How does a binder cover a greasy patch that also bristles with positive charge? That is the problem posed by this site on holo-[acyl-carrier-protein] synthase from Fretibacterium. The surface is mostly helical and mixes phenylalanine, leucine, methionine and alanine with several arginines. Nonpolar groups generally gain from being shielded from water, whereas charged groups pay a price for it.

The target sequence is: MIAGIGIDLCRVSRMQRAVGSLRFVERVFRAEEIAYAESKGNERARAASYASAFAAREAFCKASGVPLARVALASGFCLLRKGGVPEIKLSPEIEALFLPGLPRRLWVSLTHDGDYAAAVVVIERL

The starting binder is a nanobody: QVQLQESGGGLVQAGGSLRLSCAASGSISDSDFVGWYRQAPGKQREFVAISAHGFEFYAGSVKGRFTISRDNAKNTVYLQMNSLEPEDTAVYYCNVETEEGEYWGQGTQVTVSA

In silico complex, binder last:
Amino acid sequence: MIAGIGIDLCRVSRMQRAVGSLRFVERVFRAEEIAYAESKGNERARAASYASAFAAREAFCKASGVPLARVALASGFCLLRKGGVPEIKLSPEIEALFLPGLPRRLWVSLTHDGDYAAAVVVIERL
Amino acid sequence: QVQLQESGGGLVQAGGSLRLSCAASGSISDSDFVGWYRQAPGKQREFVAISAHGFEFYAGSVKGRFTISRDNAKNTVYLQMNSLEPEDTAVYYCNVETEEGEYWGQGTQVTVSA
């Protein structure tokens, strides 16, 4: 059963400026997200990767009702890229903020084109 | 070392508005994290709003009612508070995080009466 769906965009150029700050990167993103983004061969591709991870946070918040600050400021939200396939990993603290004690699955799809990265998140209650 | 001084607190009726100001003694840049926290009697200090690089983050309880802004030319951070409720009663603290460190103001009291 679908318990929530969210979609959002993040401007790549705005993110490109922000990720020039180490404090911003470390405050907002998790180590795995940073490692993935920094593996890209150019500044635009790195910014698009960060923008996708931020859009995933926004889309998750729309799907779950969790406030953005809880998943974007030193949080237990991480967008993993295993073999290029996106997966959201949440800490138990964040999981407790929505559907507590219920089995669930998160689905995420990402794209970017031009100056925008987009994410869609679906919450499935099992 | 940056010193912060809050102003604009006071007594207001429920549904009213206030604008808090936080004057910094040193320069504030877009890369600095600027924010507002609050502490009600008997409670822990809680996050209200933070801004960095044009990104803004709000506590769920204040989203849509409060707006953080800044004027870097005046080294000042603002919190516009609309649709105030008695539950917003607290001491509000300004916070600035720079490469040199983290700084706090002394706080300003906001009291919202029914």
């Amino acid at each position: 059963m679908i318990a929530g769906i969210g979609i959002d965009l993040c401007r790549v150029s705005r993110m490109q400026r922000a990720v020039g700050s180490l404090r911003f990167v470390e405050r907002v993103f998790r180590a795995e997200e940073i490692a993935y983004a920094e593996s890209k061969g150019n500044e635009r591709a790195r910014a698009a990767s960060y923008a996708s991870a931020f859009a995933a946070r926004e889309a998750f918040c729309k799907a779950s009702g969790v406030p953005l600050a809880r998943v974007a400021l030193a949080s237990g939200f991480c967008l993993l890229r295993k073999g290029g396939v996106p997966e959201i990993k949440l800490s138990p603290e964040i999981e407790a903020l929505f559907l507590p004690g219920l089995p669930r699955r998160l689905w995420v799809s990402l794209t970017h084109d031009g100056d925008y990265a987009a994410a869609v998140v679906v919450i499935e209650r099992l | 070392q940056v010193q912060l001084q809050e102003s604009g607190g006071g007594l207001v009726q429920a549904g009213g508005s206030l604008r808090l100001s936080c004057a910094a003694s040193g320069s504030i840049s877009d890369s600095d994290f600027v924010g507002w926290y609050r502490q009600a009697p008997g409670k822990q200090r809680e996050f209200v709003a933070i801004s960095a690089h044009g990104f803004e983050f709000y506590a769920g309880s204040v989203k849509g009612r409060f707006t953080i802004s800044r004027d870097n030319a005046k080294n000042t951070v603002y919190l516009q508070m609309n649709s105030l409720e008695p539950e917003d009663t607290a001491v509000y603290y300004c916070n600035v995080e720079t490469e040199e460190g983290e700084y706090w103001g002394q706080g300003t009291q906001v009291t919202v009466s029914a």

Residues are numbered sequentially along each chain, not by an antibody scheme. Every structure, and every judgment that a mutation strengthens, weakens or preserves binding, is computed rather than measured. Each design is made from the best one so far, the incumbent, and compared with it.

## Design 1: F57→Q

The mutation F57→Q replaces a CDR2 ring that lies against target F54, L68, A69, A72 and L73. In this model, it appears to leave the nanobody far worse at binding. Glutamine keeps only L68, and binder F33 also loses target F24. A flexible, polar amide is probably a poor cover for so broad a nonpolar patch.

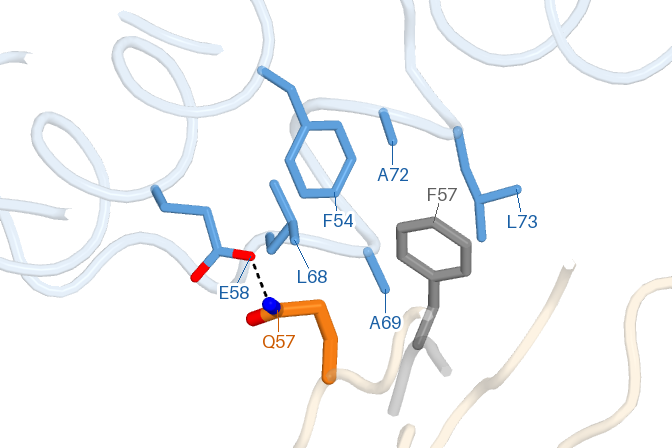
F57→Q, with the old side chain gray, the new one orange, and target F54, E58, L68, A69, A72 and L73 blue. Each close-up shows one of several predicted models, with close polar atoms joined by dashes; only those that persist from model to model count as bonds in the text.

## Design 2: F33→L

Binder F33, in CDR1, rests on target R23, F24 and R27. Against the incumbent, the F33→L variant loses heavily on predicted affinity. Leucine still meets the arginines but no longer reaches F24, which suggests that being hydrophobic is not enough here.

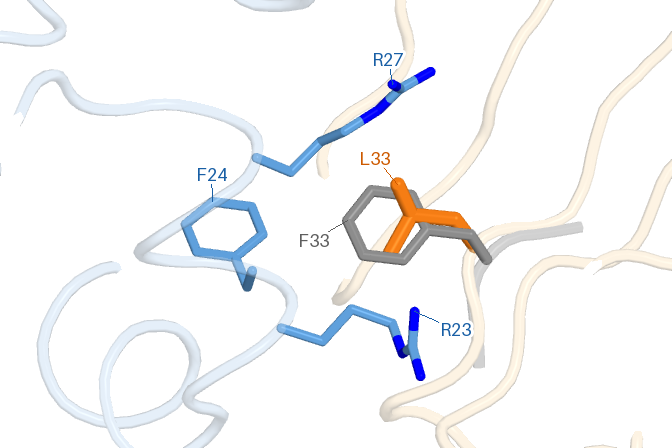
F33→L beside target R23, F24 and R27.

## Design 3: E97→Y

In CDR3, binder E97 forms a salt bridge with target R27. E97→Y makes for a much worse predicted binder. The variant cannot be placed reliably on the target, so its contacts are unknown. Tyrosine lacks the negative charge, and loss of the ion pair is the likely cost.

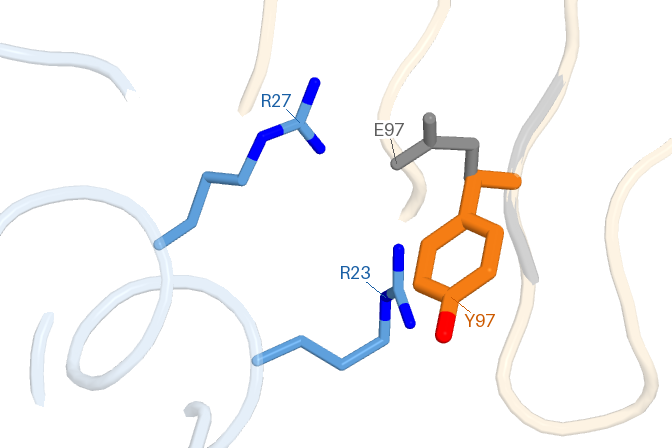
E97→Y laid onto the earlier design's pose, with target R23 and R27.

## Design 4: F33→Y

F33→Y adds a hydroxyl to the binder ring that contacts target R23, F24 and R27. Our calculations indicate that this strongly disfavors complex formation. Like leucine, tyrosine keeps the arginines and loses F24. The hydroxyl may be awkward to bury, displacing the ring from its aromatic partner.

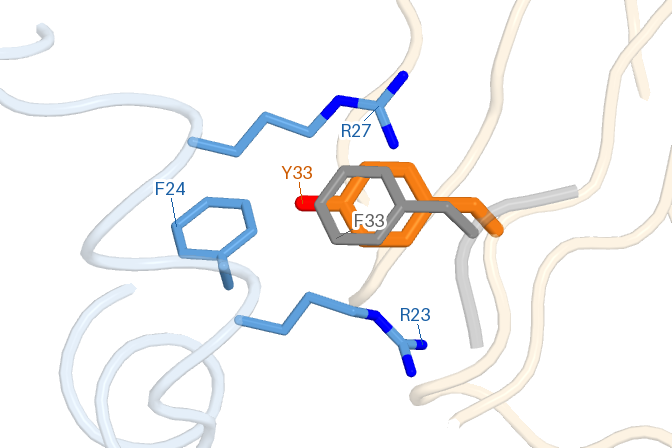
F33→Y with target R23, F24 and R27.

## Design 5: F55→E

Binder F55, in CDR2, nestles among target R14, M15, A18, F24 and F54. In this model, F55→E appears to leave the nanobody much poorer at binding. No trustworthy arrangement of the complex emerges. Glutamate could in principle pair with R14, but the surroundings are largely nonpolar and probably penalize a buried charge.

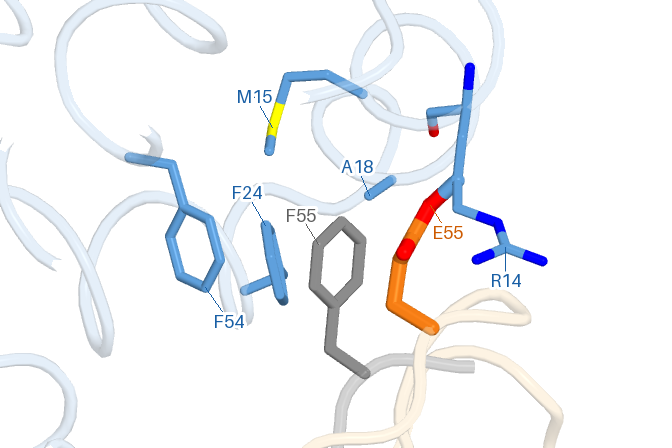
F55→E among target R14, M15, A18, F24 and F54.

## Design 6: G54→W

The binder's G54, in CDR2, only grazes target R14. Against the incumbent, the G54→W variant loses on computed affinity. Tryptophan lies against target R14, M15 and A18, but binder F55 gives up R14 and A18, and binder H53 gives up target S21. The new ring seems to gain its contacts at its neighbors' expense.

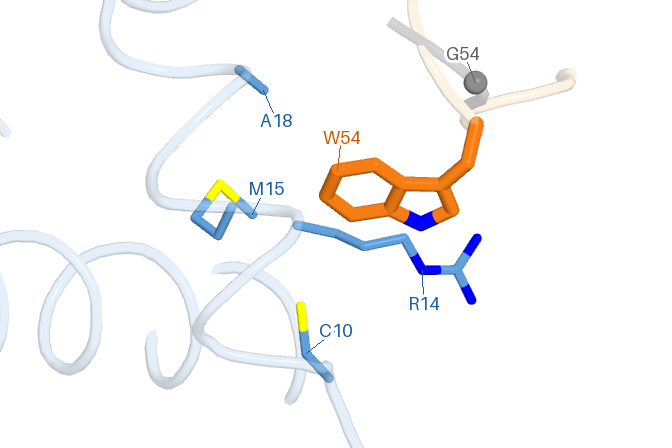
G54→W near target C10, R14, M15 and A18.

## Design 7: F55→L

F55→L puts a smaller hydrophobe in place of the binder ring that touches target R14, M15, A18, F24 and F54. It makes for a far weaker modelled binder. The geometry is too uncertain to read contacts from, but together with glutamate the result suggests a need for a large, flat ring.

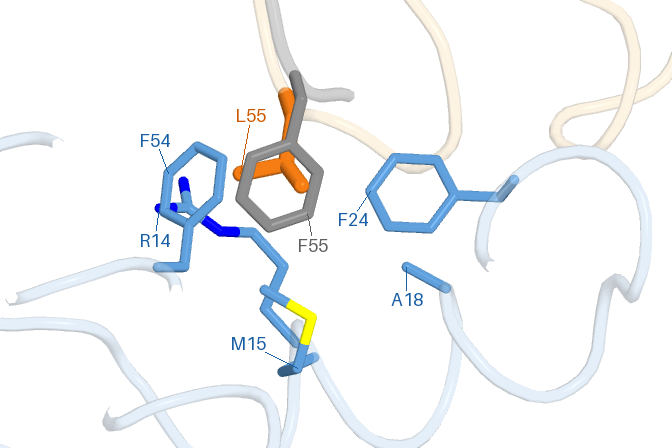
F55→L with target R14, M15, A18, F24 and F54.

## Design 8: H53→F

Binder H53, in CDR2, sits against target A18, S21 and F24. Our calculations indicate that H53→F favors complex formation, and this design becomes the incumbent. Phenylalanine keeps those partners and adds target R17. A less polar ring probably suits the alanine and phenylalanine beneath it and is easier to remove from water.

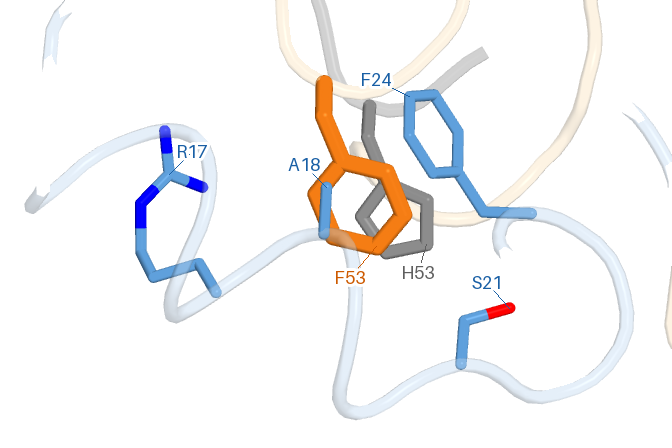
H53→F beside target R17, A18, S21 and F24.

## Design 9: F33→W

F33→W enlarges the binder ring that meets target R23, F24 and R27. In this model, it appears to leave the nanobody better at binding, and it is carried forward with F53. Tryptophan lets go of R23, holds F24 and R27, and reaches target L73, which binder I50 now contacts too. Unlike leucine and tyrosine, it preserves the F24 contact, and spanning from there to L73 plausibly buries more nonpolar surface.

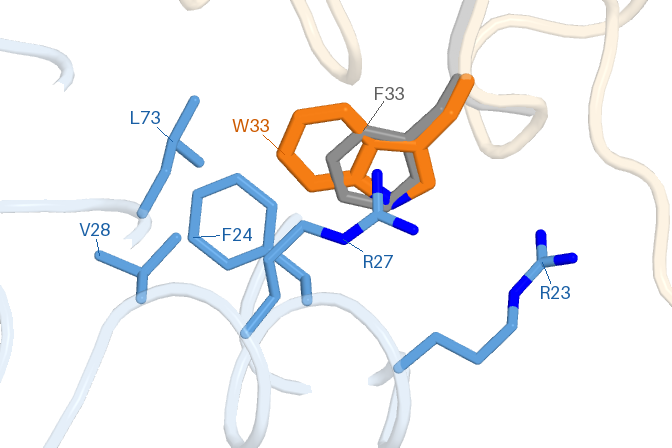
F33→W among target R23, F24, R27, V28 and L73.

## Design 10: F55→Y

In the incumbent, binder F55 touches target C10, R14, M15, A18, F24 and F54. The F55→Y variant roughly ties on predicted affinity, so phenylalanine stays. Tyrosine loses C10 and A18, retains the rest and forms a hydrogen bond to the backbone of M15. Its ring seems to do the essential work, with the new bond perhaps just repaying the cost of burying a hydroxyl.

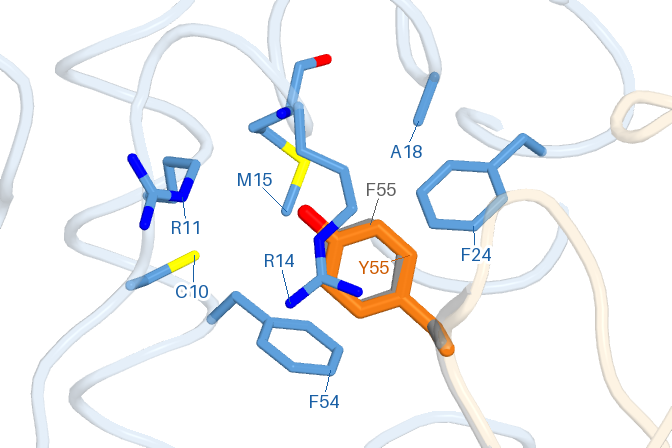
F55→Y with target C10, R11, R14, M15, A18, F24 and F54.

## Design 11: E99→D

Binder E99, in CDR3, makes only glancing contact with target R23. E99→D makes for an essentially unchanged binder in the prediction and is not kept. Aspartate does form a salt bridge with R23. Ion pairs must compete with water, which may explain why this one brings no clear gain.

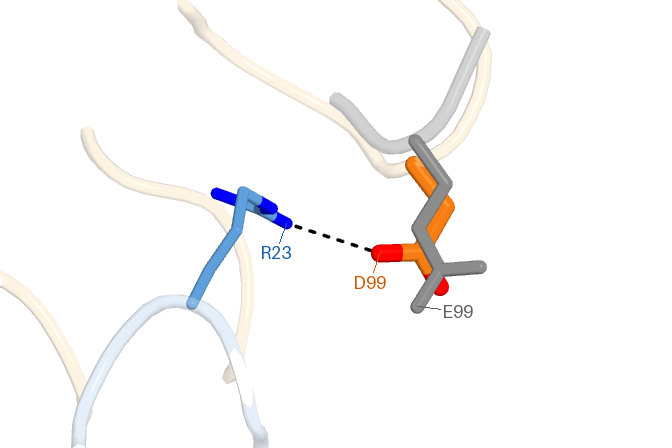
E99→D beside target R23.

## Design 12: F53→L

Binder F53 covers target R17, A18, S21 and F24. Our calculations indicate that F53→L is about neutral toward complex formation, and the incumbent stands. Leucine holds only A18 and F24, while binder F55 loses target C10. Nonpolar cover of A18 and F24 may therefore be what counts at position 53, with no strict need for a ring.

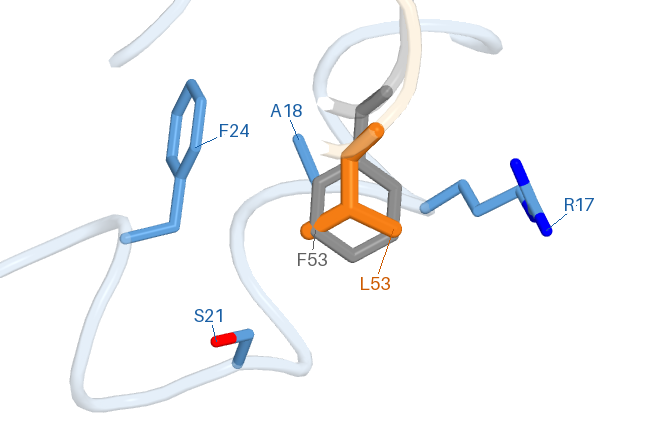
F53→L near target R17, A18, S21 and F24.

## Design 13: F53→R

F53→R brings a positive charge to the binder position facing target R17, A18, S21 and F24. In this model, it appears to leave the nanobody far less able to bind. Arginine still touches A18, S21 and F24, and it hydrogen-bonds to the backbone of R17, so the contacts alone do not explain the drop. A cation on nonpolar surface, close to the target's own arginines, is the probable cause.

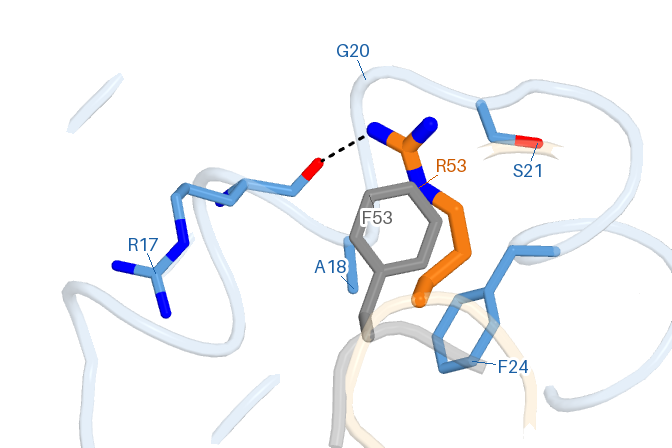
F53→R with target R17, A18, G20, S21 and F24.

## Design 14: I50→A

Binder I50, in CDR2, leans on target L73. Against the incumbent, the I50→A variant comes out about level on computed affinity, and isoleucine is retained. Alanine scarcely reaches L73. That contact seems dispensable, perhaps because binder W33 and F57 also cover the same leucine.

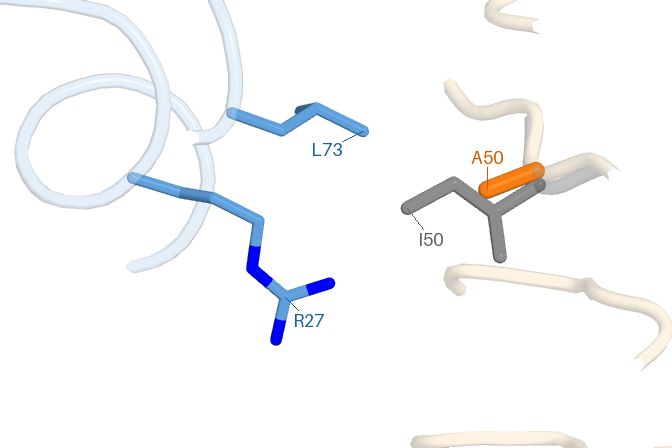
I50→A near target R27 and L73.

## Design 15: G54→P

G54→P constrains the binder's backbone where glycine just brushes target R14. It makes for a worse predicted binder. Proline contacts target R14 and A18, with a backbone hydrogen bond to R14, and binder A52 settles onto target F24. However, binder F53 loses target R17 and A18, and binder I50 loses target L73. As with tryptophan, the neighbors are disturbed, suggesting that glycine's small size or flexibility lets the loop seat well.

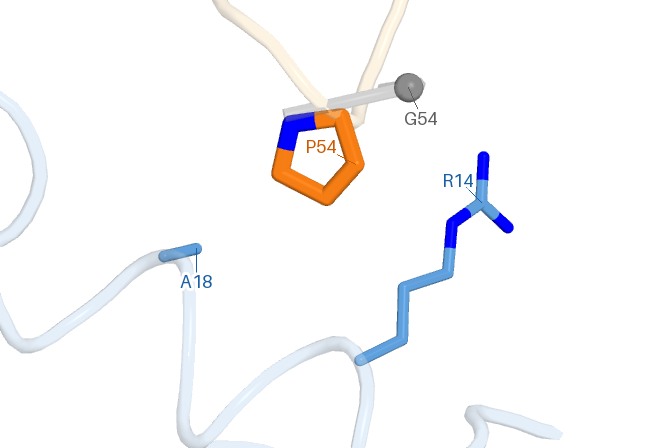
G54→P beside target R14 and A18.

## Design 16: F57→W

Binder F57 spans target F54, L68, A69, A72 and L73. Our calculations indicate that F57→W disfavors complex formation. Yet tryptophan keeps all these partners and adds target F24, and binder E97 gains contact with target R23. The contacts do not account for the loss, though the larger ring may fit only with strain.

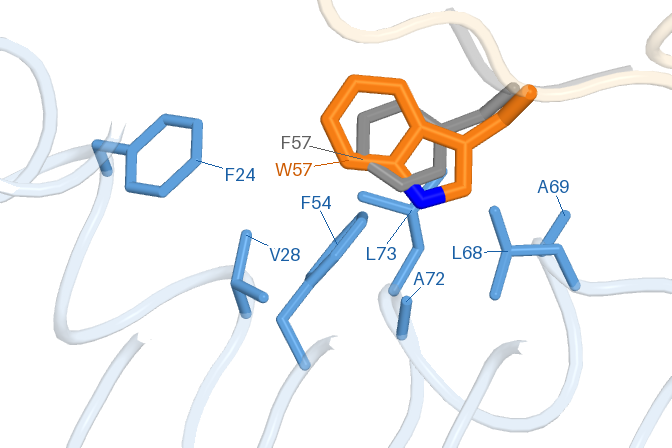
F57→W among target F24, V28, F54, L68, A69, A72 and L73.

## Design 17: Y58→V

Binder Y58, in CDR2, only skims target P67 and A69. In this model, Y58→V appears to leave the nanobody no better or worse at binding, and it is not adopted. Valine retains a faint contact with A69. The position probably lies too far toward the edge for this change to matter.

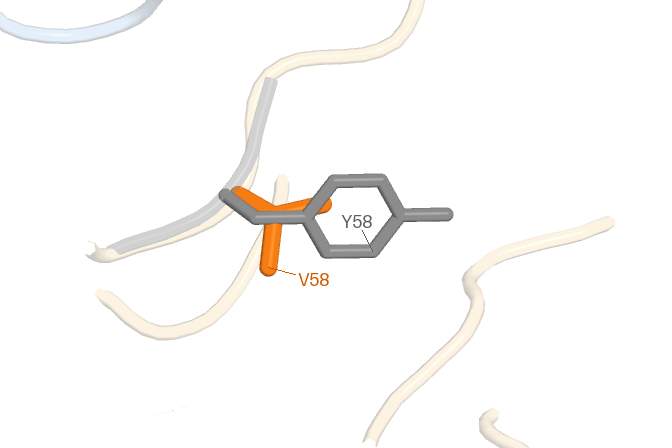
Y58→V, with no target residue close enough to be drawn.

## Design 18: A52→V

Binder A52, in CDR2, is in marginal contact with target F24. Against the incumbent, the A52→V variant wins on predicted affinity and takes its place. Valine now rests against F24, its extra methyl groups probably filling a small gap. Binder I50 loses target L73, a contact that already looked expendable.

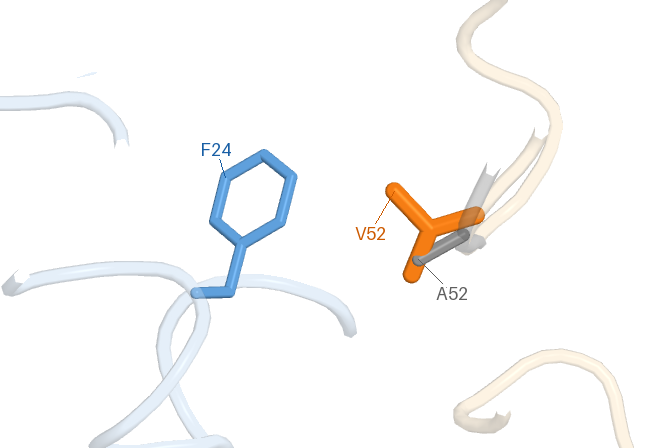
A52→V beside target F24.

## Design 19: F55→Y

With V52 in place, binder F55 contacts target C10, R14, M15, F24 and F54. On this background, F55→Y makes for a binder of about the same expected strength, so F55 remains. Tyrosine again gives up C10 and gains a hydrogen bond to the M15 backbone, apparently an even exchange.

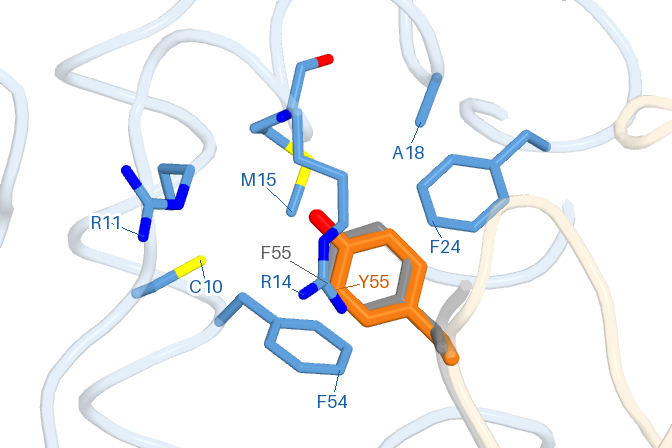
F55→Y among target C10, R11, R14, M15, A18, F24 and F54.

## What this target wants

The best design carries H53→F, F33→W and A52→V, and is predicted to bind far better than the starting nanobody.

Its sequence is: QVQLQESGGGLVQAGGSLRLSCAASGSISDSDWVGWYRQAPGKQREFVAISVFGFEFYAGSVKGRFTISRDNAKNTVYLQMNSLEPEDTAVYYCNVETEEGEYWGQGTQVTVSA

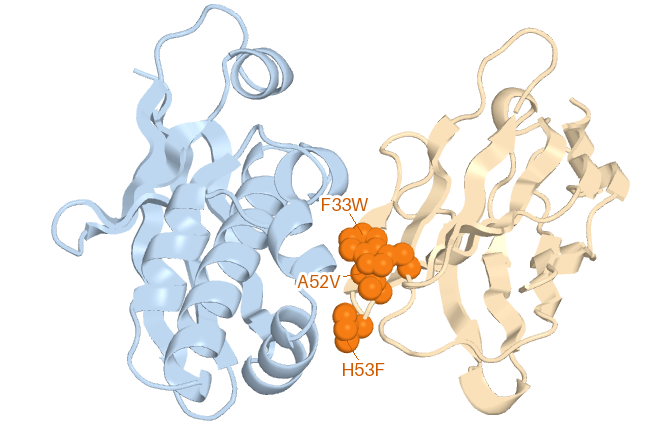
The whole final complex, with the target pale blue, the binder pale orange and the side chains that differ from the start as orange spheres.

The final interface is modelled with confidence. At its center is target F24, touched by binder W33, V52, F53 and F55, and all three retained mutations belong to this cluster. Alongside it, binder F57 covers the patch around target L68 and L73, and framework residue F47 meets target A69. Polar groups answer the arginines: binder D30 pairs with target R17, binder E97 pairs with target R23 and R27, and binder T98 makes a backbone hydrogen bond to R23.

The predictions favor nonpolar side chains sized to each binder position: tryptophan at 33, valine at 52, phenylalanine or leucine at 53, phenylalanine or tyrosine at 55, and phenylalanine at 57. They also favor keeping glycine at 54 and glutamate at 97, while positions 50, 58 and 99 tolerate the one substitution tried at each.

They argue against charge within the nonpolar cluster, as with arginine at 53 or glutamate at 55, and against giving up the ring at 33, 55 or 57. Tyrosine at 33, tryptophan at 57, and tryptophan or proline at 54 are disfavored too. An added contact, hydrogen bond or salt bridge is no guarantee of progress. The predictions reward snug nonpolar cover around target F24, with an acidic partner kept for target R27.